Mutating a nanobody against a DUF1844 domain-containing protein

The target, a DUF1844 domain-containing protein from Actinomycetota, or possibly one domain of it: MEPDEVRNGEAERAKLTAELLSELERELKQTPVAEHVRRMLASLSTLAVQRLGMGEADKELRDLGQAHLAIECFRVLSEALVAAGIDEEADAYREVLSQMQLAFVAELNRPDVSSEAVGQDTPESNSREQNASETEGGEAQP

The starting nanobody: QVQLVESGGGLVQAEGSLRLSCLVSGDILSYLLMGWYRQAPGKQREFVARIYVLGDTDYADSVRGRFTISKDNSKKTLYLQMGSLQPEDTAVYYCRLLAGDTYWGQGTQVTVSS

Predicted starting complex, target first:
Amino acid sequence: MEPDEVRNGEAERAKLTAELLSELERELKQTPVAEHVRRMLASLSTLAVQRLGMGEADKELRDLGQAHLAIECFRVLSEALVAAGIDEEADAYREVLSQMQLAFVAELNRPDVSSEAVGQDTPESNSREQNASETEGGEAQP
Amino acid sequence: QVQLVESGGGLVQAEGSLRLSCLVSGDILSYLLMGWYRQAPGKQREFVARIYVLGDTDYADSVRGRFTISKDNSKKTLYLQMGSLQPEDTAVYYCRLLAGDTYWGQGTQVTVSS
């Protein structure tokens, strides 16, 4: 390849990159801030559901700390829209928030064998303790 | 109290189109994720498409670009628009709702003839 052809190829790639960056900048400047927030709210609700591990494909993504963070960010941003007088979707966002919070609490209370010692203490009294109450006391050596 | 009823299945020629519907009865706020699954004879049920409550979607590779999942919250209805259908798309299609527990519909048969 001739040296001039190599430099022309590099110049063309640099020009296409600059044009892409200019188009991205123009789109960002034209989009209202509220629309950016709505896009963030959609993403946060999706991330929350994924981190709750509720879909079959999402069980390996389960991380309740990350779910909690996504839910809290969703709450704050949705409330910021209402505070700014942008409340067309407020009822819908409050309903989504409520469902995510309920799902989060339900997942915190889901039995986890690795977090419960067999046969000794059950930190939360619930119907699942009937198996623990059948455990012999002489078996309680860790 | 959530019930899911699929409809819109049937017999269609290869390369044809079909639209499945899933009516959700009960509290619309009970879902965070809805989706379509399918089960061909002698096979395990497999994921087809899903839609998250605020609109994000995901598709199995085998249907990406041919199927479109959507919902209408006011009608409490989930849709699957199926295009470019092939004989291997023949299956019972199930609607799924995930909202604490998993709920399944009874299924609707789709048969694609060559």

The site was mostly helical. In the nanobody's second binding loop, CDR2, Leu54 sat among target Ala42, Ser45, Phe74, Tyr93 and Val96, while Arg50, Tyr52 and Asp56 made polar contacts nearby. Leu32 of CDR1 and Leu98 of CDR3 both met target Met54, in a loop. Numbering is sequential along each chain and follows no antibody scheme. All structures and outcomes here were computed, and none was confirmed by experiment. Each design was made from, and compared with, the best so far, called the parent sequence.

The first design changed leucine 32 to phenylalanine and arginine 50 to tyrosine. The leucine had rested against target Val49, Met54, Gln99 and Met100, and the arginine had formed a salt bridge with target Asp58. Computed binding went down sharply, and no reliable pose emerged. Crowding by the ring, loss of the charge pair, or both could have been responsible.

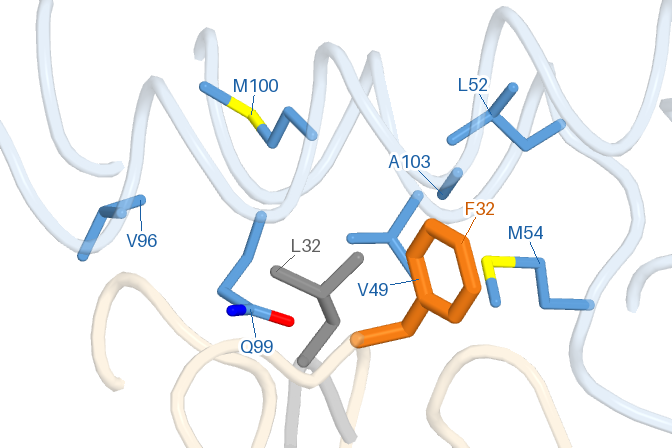
Leucine 32 to phenylalanine, overlaid on the parent pose, with the old side chain gray, the new one orange, and target residues including Val49, Met54 and Met100 blue. Dashes in these pictures mark polar contacts in a single prediction; only those that persist from model to model count as bonds in the text.

Next, leucine 29 to isoleucine in CDR1 was paired with arginine 96 to lysine in CDR3. The leucine had lain against target Glu95, and the arginine had grazed target Met54, Gly55 and Glu56. Computed binding was essentially unchanged, and the parent sequence stayed. In a different pose, Ile29 brushed target Thr46 and Lys96 formed a salt bridge with target Glu89, apparently an even trade.

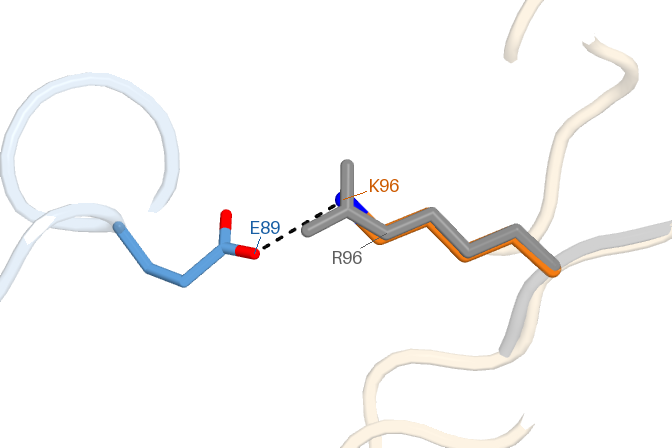
Arginine 96 to lysine, overlaid in the new pose, with target Glu89.

Leucine 29 to serine, again beside target Glu95, came with aspartate 56 to leucine, which replaced a hydrogen-bond partner of target Thr46. This design underperformed in silico. The nanobody docked differently, with Ser29 just reaching target Thr46 and Leu56 against target Gln99. The lost hydrogen bond may have contributed.

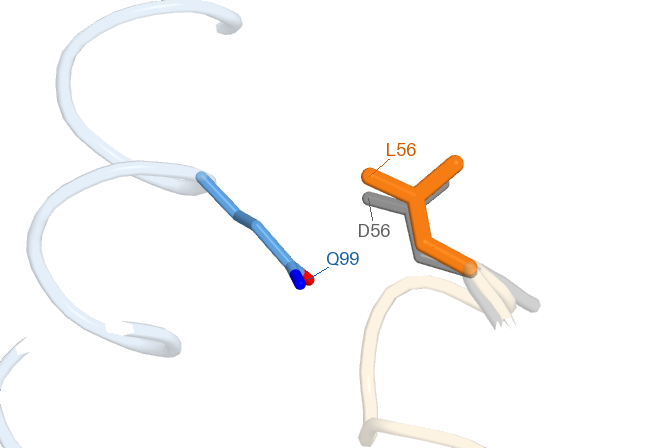
Aspartate 56 to leucine, overlaid in the new pose, with target Gln99.

Aspartate 58 to glutamate in CDR2 and threonine 102 to asparagine in CDR3 altered two nanobody residues without steady target contacts. The calculation favored the pair, and both entered the parent sequence. The pose shifted, with Glu58 hydrogen-bonding to target Gln50 and Asn102 grazing target Met54. Glutamate's longer reach plausibly helped, though neither mutation was tested alone.

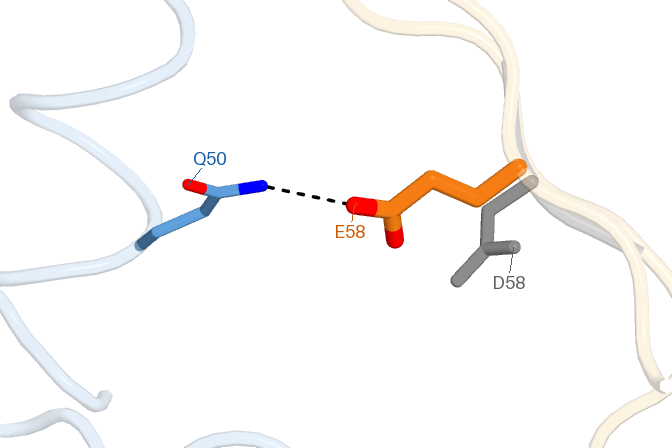
Aspartate 58 to glutamate, with target Gln50.

The following design changed arginine 50 to proline and tyrosine 52 to methionine. The arginine had paired with target Asp58, while the tyrosine had covered target Thr46, Val49 and Gln50, hydrogen-bonding to the glutamine. The mutations were predicted to destabilize the complex severely, leaving no dependable pose. Neither replacement could reproduce those polar contacts, and proline may also have distorted the backbone.

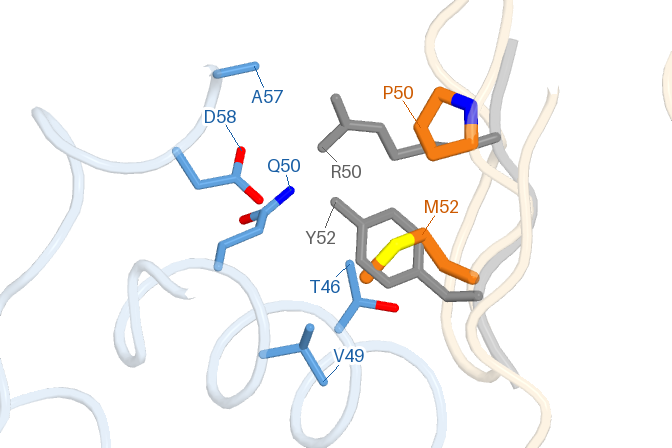
Arginine 50 to proline and tyrosine 52 to methionine on the parent pose, with target Thr46, Val49, Gln50 and Asp58.

In CDR1, serine 30 to lysine accompanied leucine 32 to tyrosine. The serine had touched target Glu95, and the leucine target Val49, Gln99 and Met100. The design was strongly disfavored by the calculation and could not be placed with confidence. As with phenylalanine, a ring at position 32 may have fitted poorly, but a second mutation again clouded the reading.

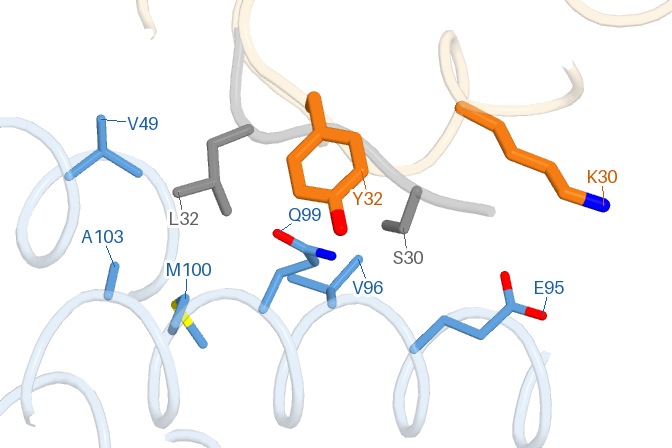
Serine 30 to lysine and leucine 32 to tyrosine on the parent pose, with target Val49, Glu95, Gln99 and Met100.

Alanine 99 to glycine and glycine 100 to glutamine followed in CDR3. Both old residues had skimmed target Gln99, and the glycine also target Met54. This design outperformed the parent sequence in silico and replaced it. In a shifted pose, Gly99 lightly touched target Met54, Gln100 brushed target Ala106, and nanobody Tyr37 gained a hydrogen bond to target Glu56. With such faint direct contacts, the benefit may have come from reseating the nanobody.

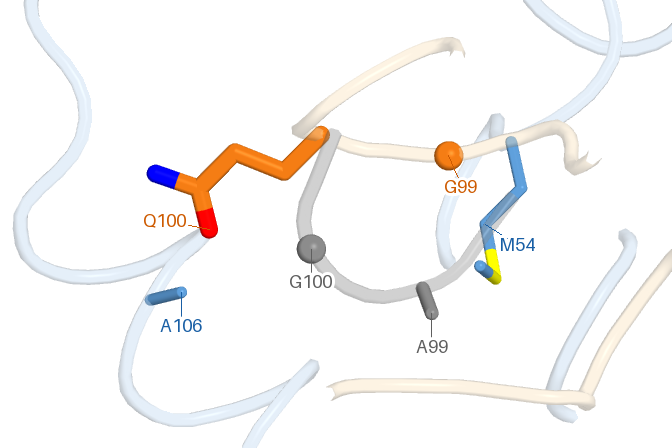
Alanine 99 to glycine and glycine 100 to glutamine, overlaid in the new pose, with target Met54 and Ala106.

Tyrosine 31 to histidine changed a CDR1 residue whose backbone had hydrogen-bonded to target Gln99. The calculation was about neutral, and the mutation was not kept. His31 held no steady contact, but a shift brought nanobody Ser30 against target Gln99, perhaps compensating.

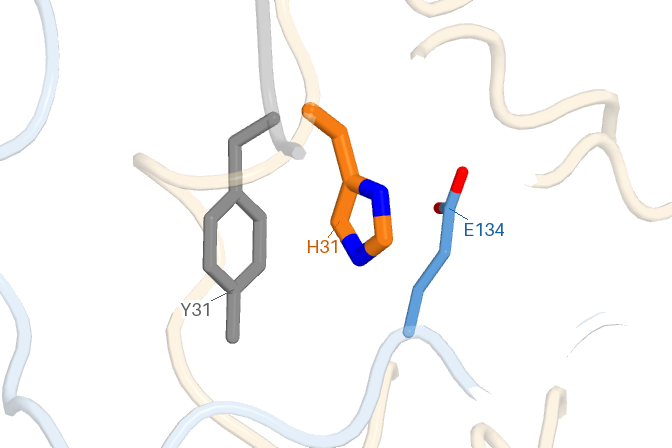
Tyrosine 31 to histidine, overlaid in the new pose, with target Glu134.

Another design combined tyrosine 52 to glutamate with leucine 54 to asparagine. The tyrosine had lain across target Thr46, Val49 and Gln50, hydrogen-bonding to target Gln50 and Asp58, and the leucine had filled the pocket around target Phe74, Tyr93 and Val96. Computed binding fell steeply, with no convincing pose. Polar replacements probably suited these largely nonpolar surfaces poorly.

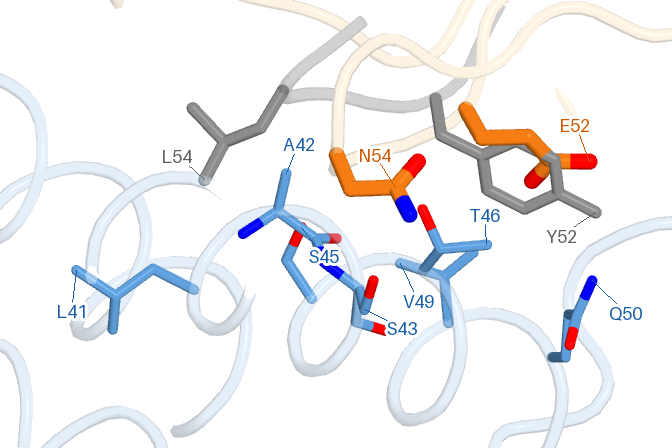
Tyrosine 52 to glutamate and leucine 54 to asparagine on the parent pose, with target Ala42, Thr46, Val49 and Gln50.

Leucine 32 to histidine was then made alone, at the contact with target Val49, Met54, Gln99 and Met100. It underperformed badly in silico, and the pose became uncertain. Here position 32 itself accounted for the loss, suggesting that this patch preferred an aliphatic side chain to a flat, polar ring.

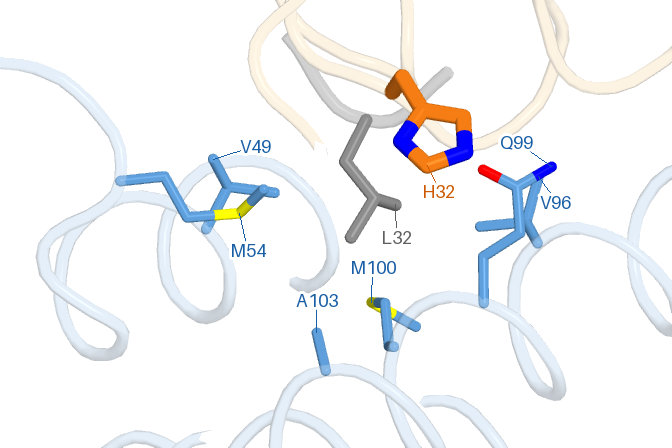
Leucine 32 to histidine on the parent pose, with target Val49, Met54, Gln99 and Met100.

Tyrosine 31 to serine revisited the residue whose backbone had bonded to target Gln99. Computed binding hardly moved, and the parent sequence was retained. Ser31, like histidine, made no lasting contact, so neither the ring nor that bond seemed essential.

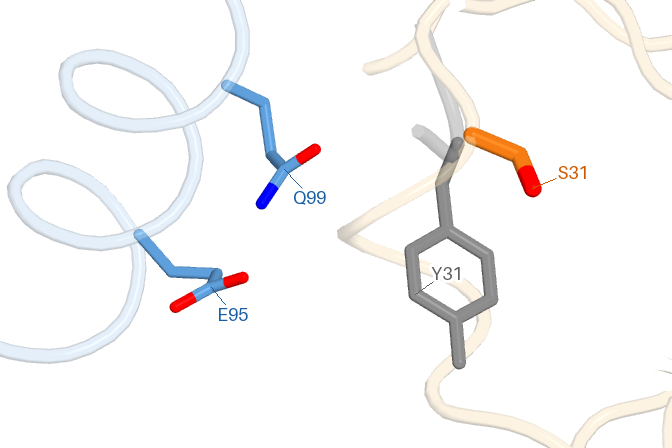
Tyrosine 31 to serine, with target Glu95 and Gln99.

Serine 30 to lysine returned by itself, the serine by then only grazing target Gln99. It was predicted to stabilize the complex and joined the parent sequence. Lys30 lay against target Gln99 in a shifted pose, and this added packing apparently outweighed a lost hydrogen bond between nanobody Tyr52 and target Asp58. That pointed to Tyr32 as the likely problem in the earlier pair, although the background had since changed.

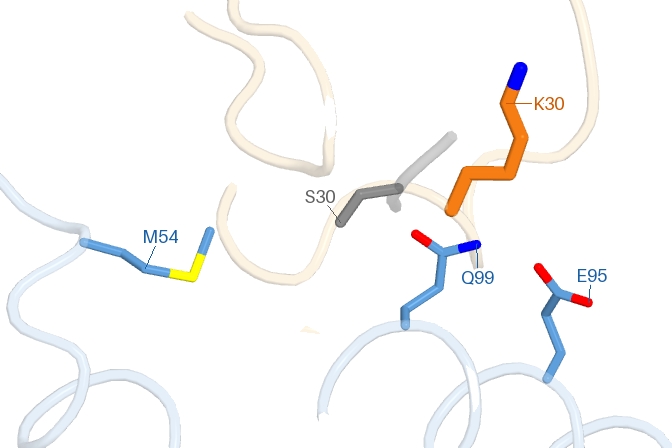
Serine 30 to lysine, with target Met54, Glu95 and Gln99.

Leucine 29 to phenylalanine and leucine 98 to aspartate replaced side chains resting on target Ala92 and Met54, respectively. The calculation heavily disfavored this design and gave no trustworthy pose. A charge against methionine was a plausible cause, though extra bulk at position 29 could not be excluded.

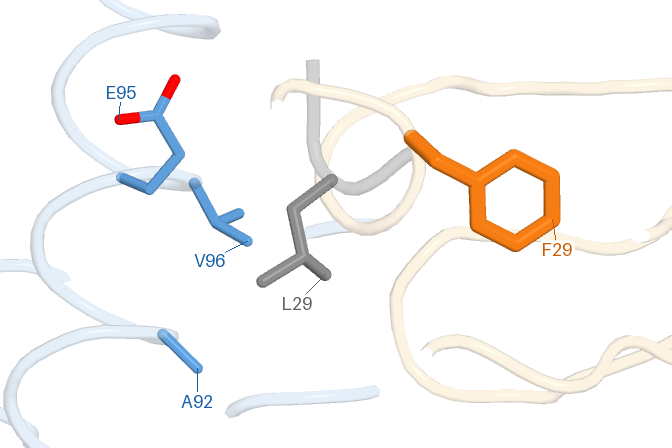
Leucine 29 to phenylalanine on the parent pose, with target Ala92, Glu95 and Val96.

Leucine 32 to glutamate was coupled with aspartate 101 to asparagine in CDR3. The leucine had occupied its patch around target Val49 and Met100, and the aspartate had formed a salt bridge with target Arg128. Computed binding dropped far below that of the parent sequence. In a different pose, Glu32 had no steady partner, while Asn101 met target Glu35 and Arg38, with a backbone hydrogen bond to the former. The cost of burying a charge and the lost salt bridge may both have mattered.

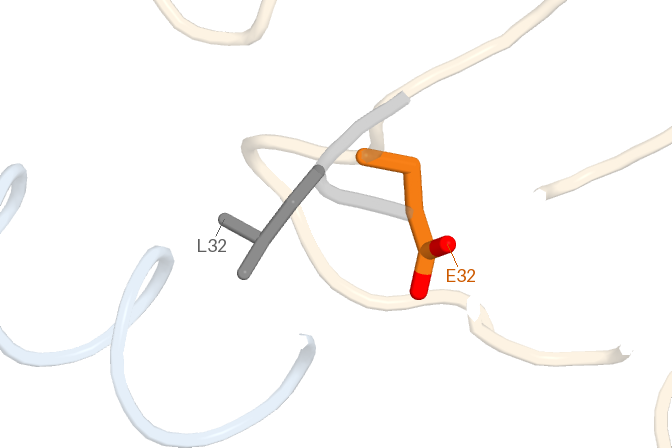
Leucine 32 to glutamate, overlaid in the new pose, with no target residue close enough to draw.

Leucine 54 to tyrosine changed the side chain enclosed by target Ala42, Phe74, Tyr93 and Val96. It was predicted to destabilize the complex greatly. Tyr54 kept those neighbors, but the pose shifted, bringing nanobody Glu58 near the like charge of target Asp58 and taking nanobody Gln100 off target Leu102. The larger ring probably fitted only by displacing the rest of the interface.

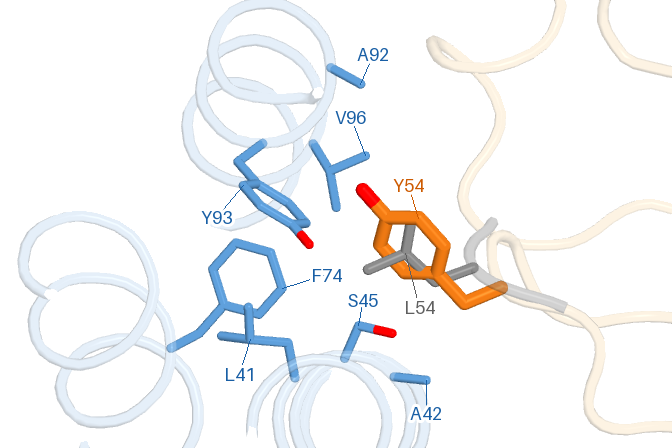
Leucine 54 to tyrosine, with target Ala42, Phe74, Tyr93 and Val96.

Tyrosine 103 to serine removed a CDR3 ring that had leaned on target Arg128. The design performed about level in silico and was not adopted. Ser103 found no steady partner, and nanobody Gln100 left target Leu102 as the pose shifted. The contacts did not explain why these losses cost so little.

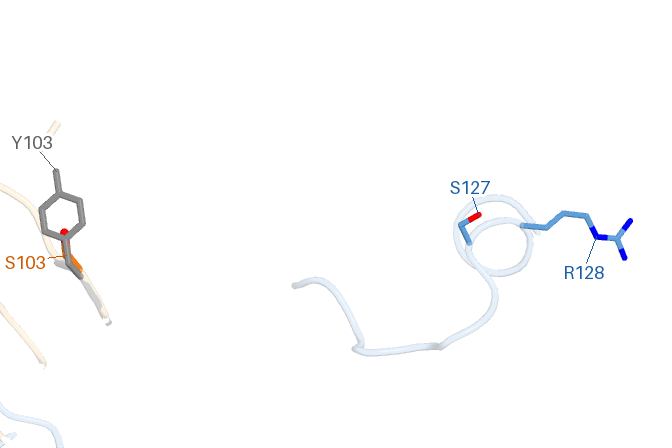
Tyrosine 103 to serine, with target Ser127 and Arg128.

Leucine 54 to aspartate and aspartate 56 to glycine altered the occupant of the target's Phe74 pocket and the hydrogen-bond partner of target Thr46. The design underperformed by a wide margin in silico, without a credible pose. A carboxylate likely suited the hydrophobic pocket poorly, and glycine had no side chain to offer the threonine.

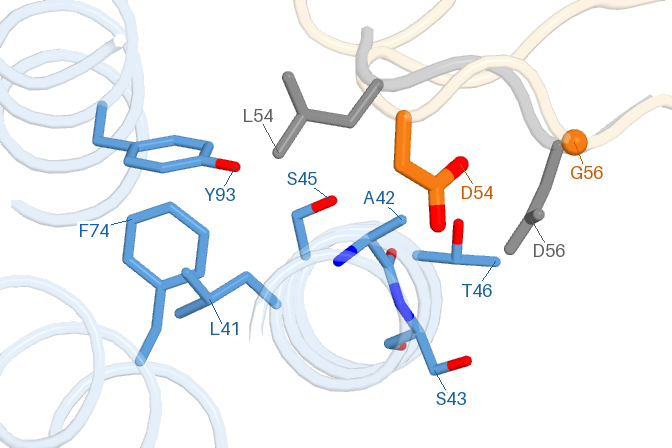
Leucine 54 to aspartate and aspartate 56 to glycine on the parent pose, with target Ala42, Thr46, Phe74 and Tyr93.

The best design carried serine 30 to lysine, aspartate 58 to glutamate, alanine 99 to glycine, glycine 100 to glutamine and threonine 102 to asparagine. It far outperformed the starting nanobody in silico, with a confidently predicted interface.

Its sequence: QVQLVESGGGLVQAEGSLRLSCLVSGDILKYLLMGWYRQAPGKQREFVARIYVLGDTEYADSVRGRFTISKDNSKKTLYLQMGSLQPEDTAVYYCRLLGQDNYWGQGTQVTVSS

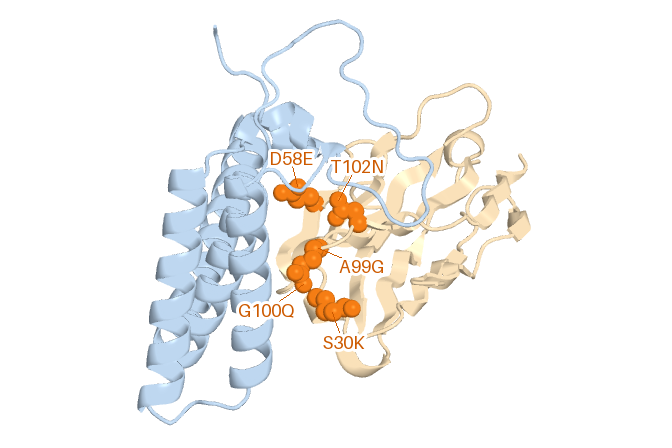
The final complex, with the target pale blue, the nanobody pale orange and the mutated side chains as orange spheres.

For this target, the predictions favored a binder built around two leucines: Leu32 against target Val49, Met54 and Met100, and Leu54 among target Ala42, Phe74, Tyr93 and Val96. Around them, they favored keeping Tyr52 across target Thr46, Val49 and Gln50, Arg50 paired with target Asp58, Asp56 bonded to target Thr46, and Leu98 on target Met54, although these four were only mutated alongside other residues.

Predicted gains came at the edges, from a long side chain at position 30 against target Gln99, and from paired mutations that included Glu58 reaching target Gln50 and Gln100 eventually meeting target Gln99 and Leu102. In the final model, nanobody Arg96 also paired with target Glu56 and Glu129, and nanobody Asp101 with target Arg128, while positions 31 and 103 tolerated losing their tyrosines. The calculations argued against rings, polar groups or charges at positions 32 and 54, and against stripping the polar contacts from CDR2.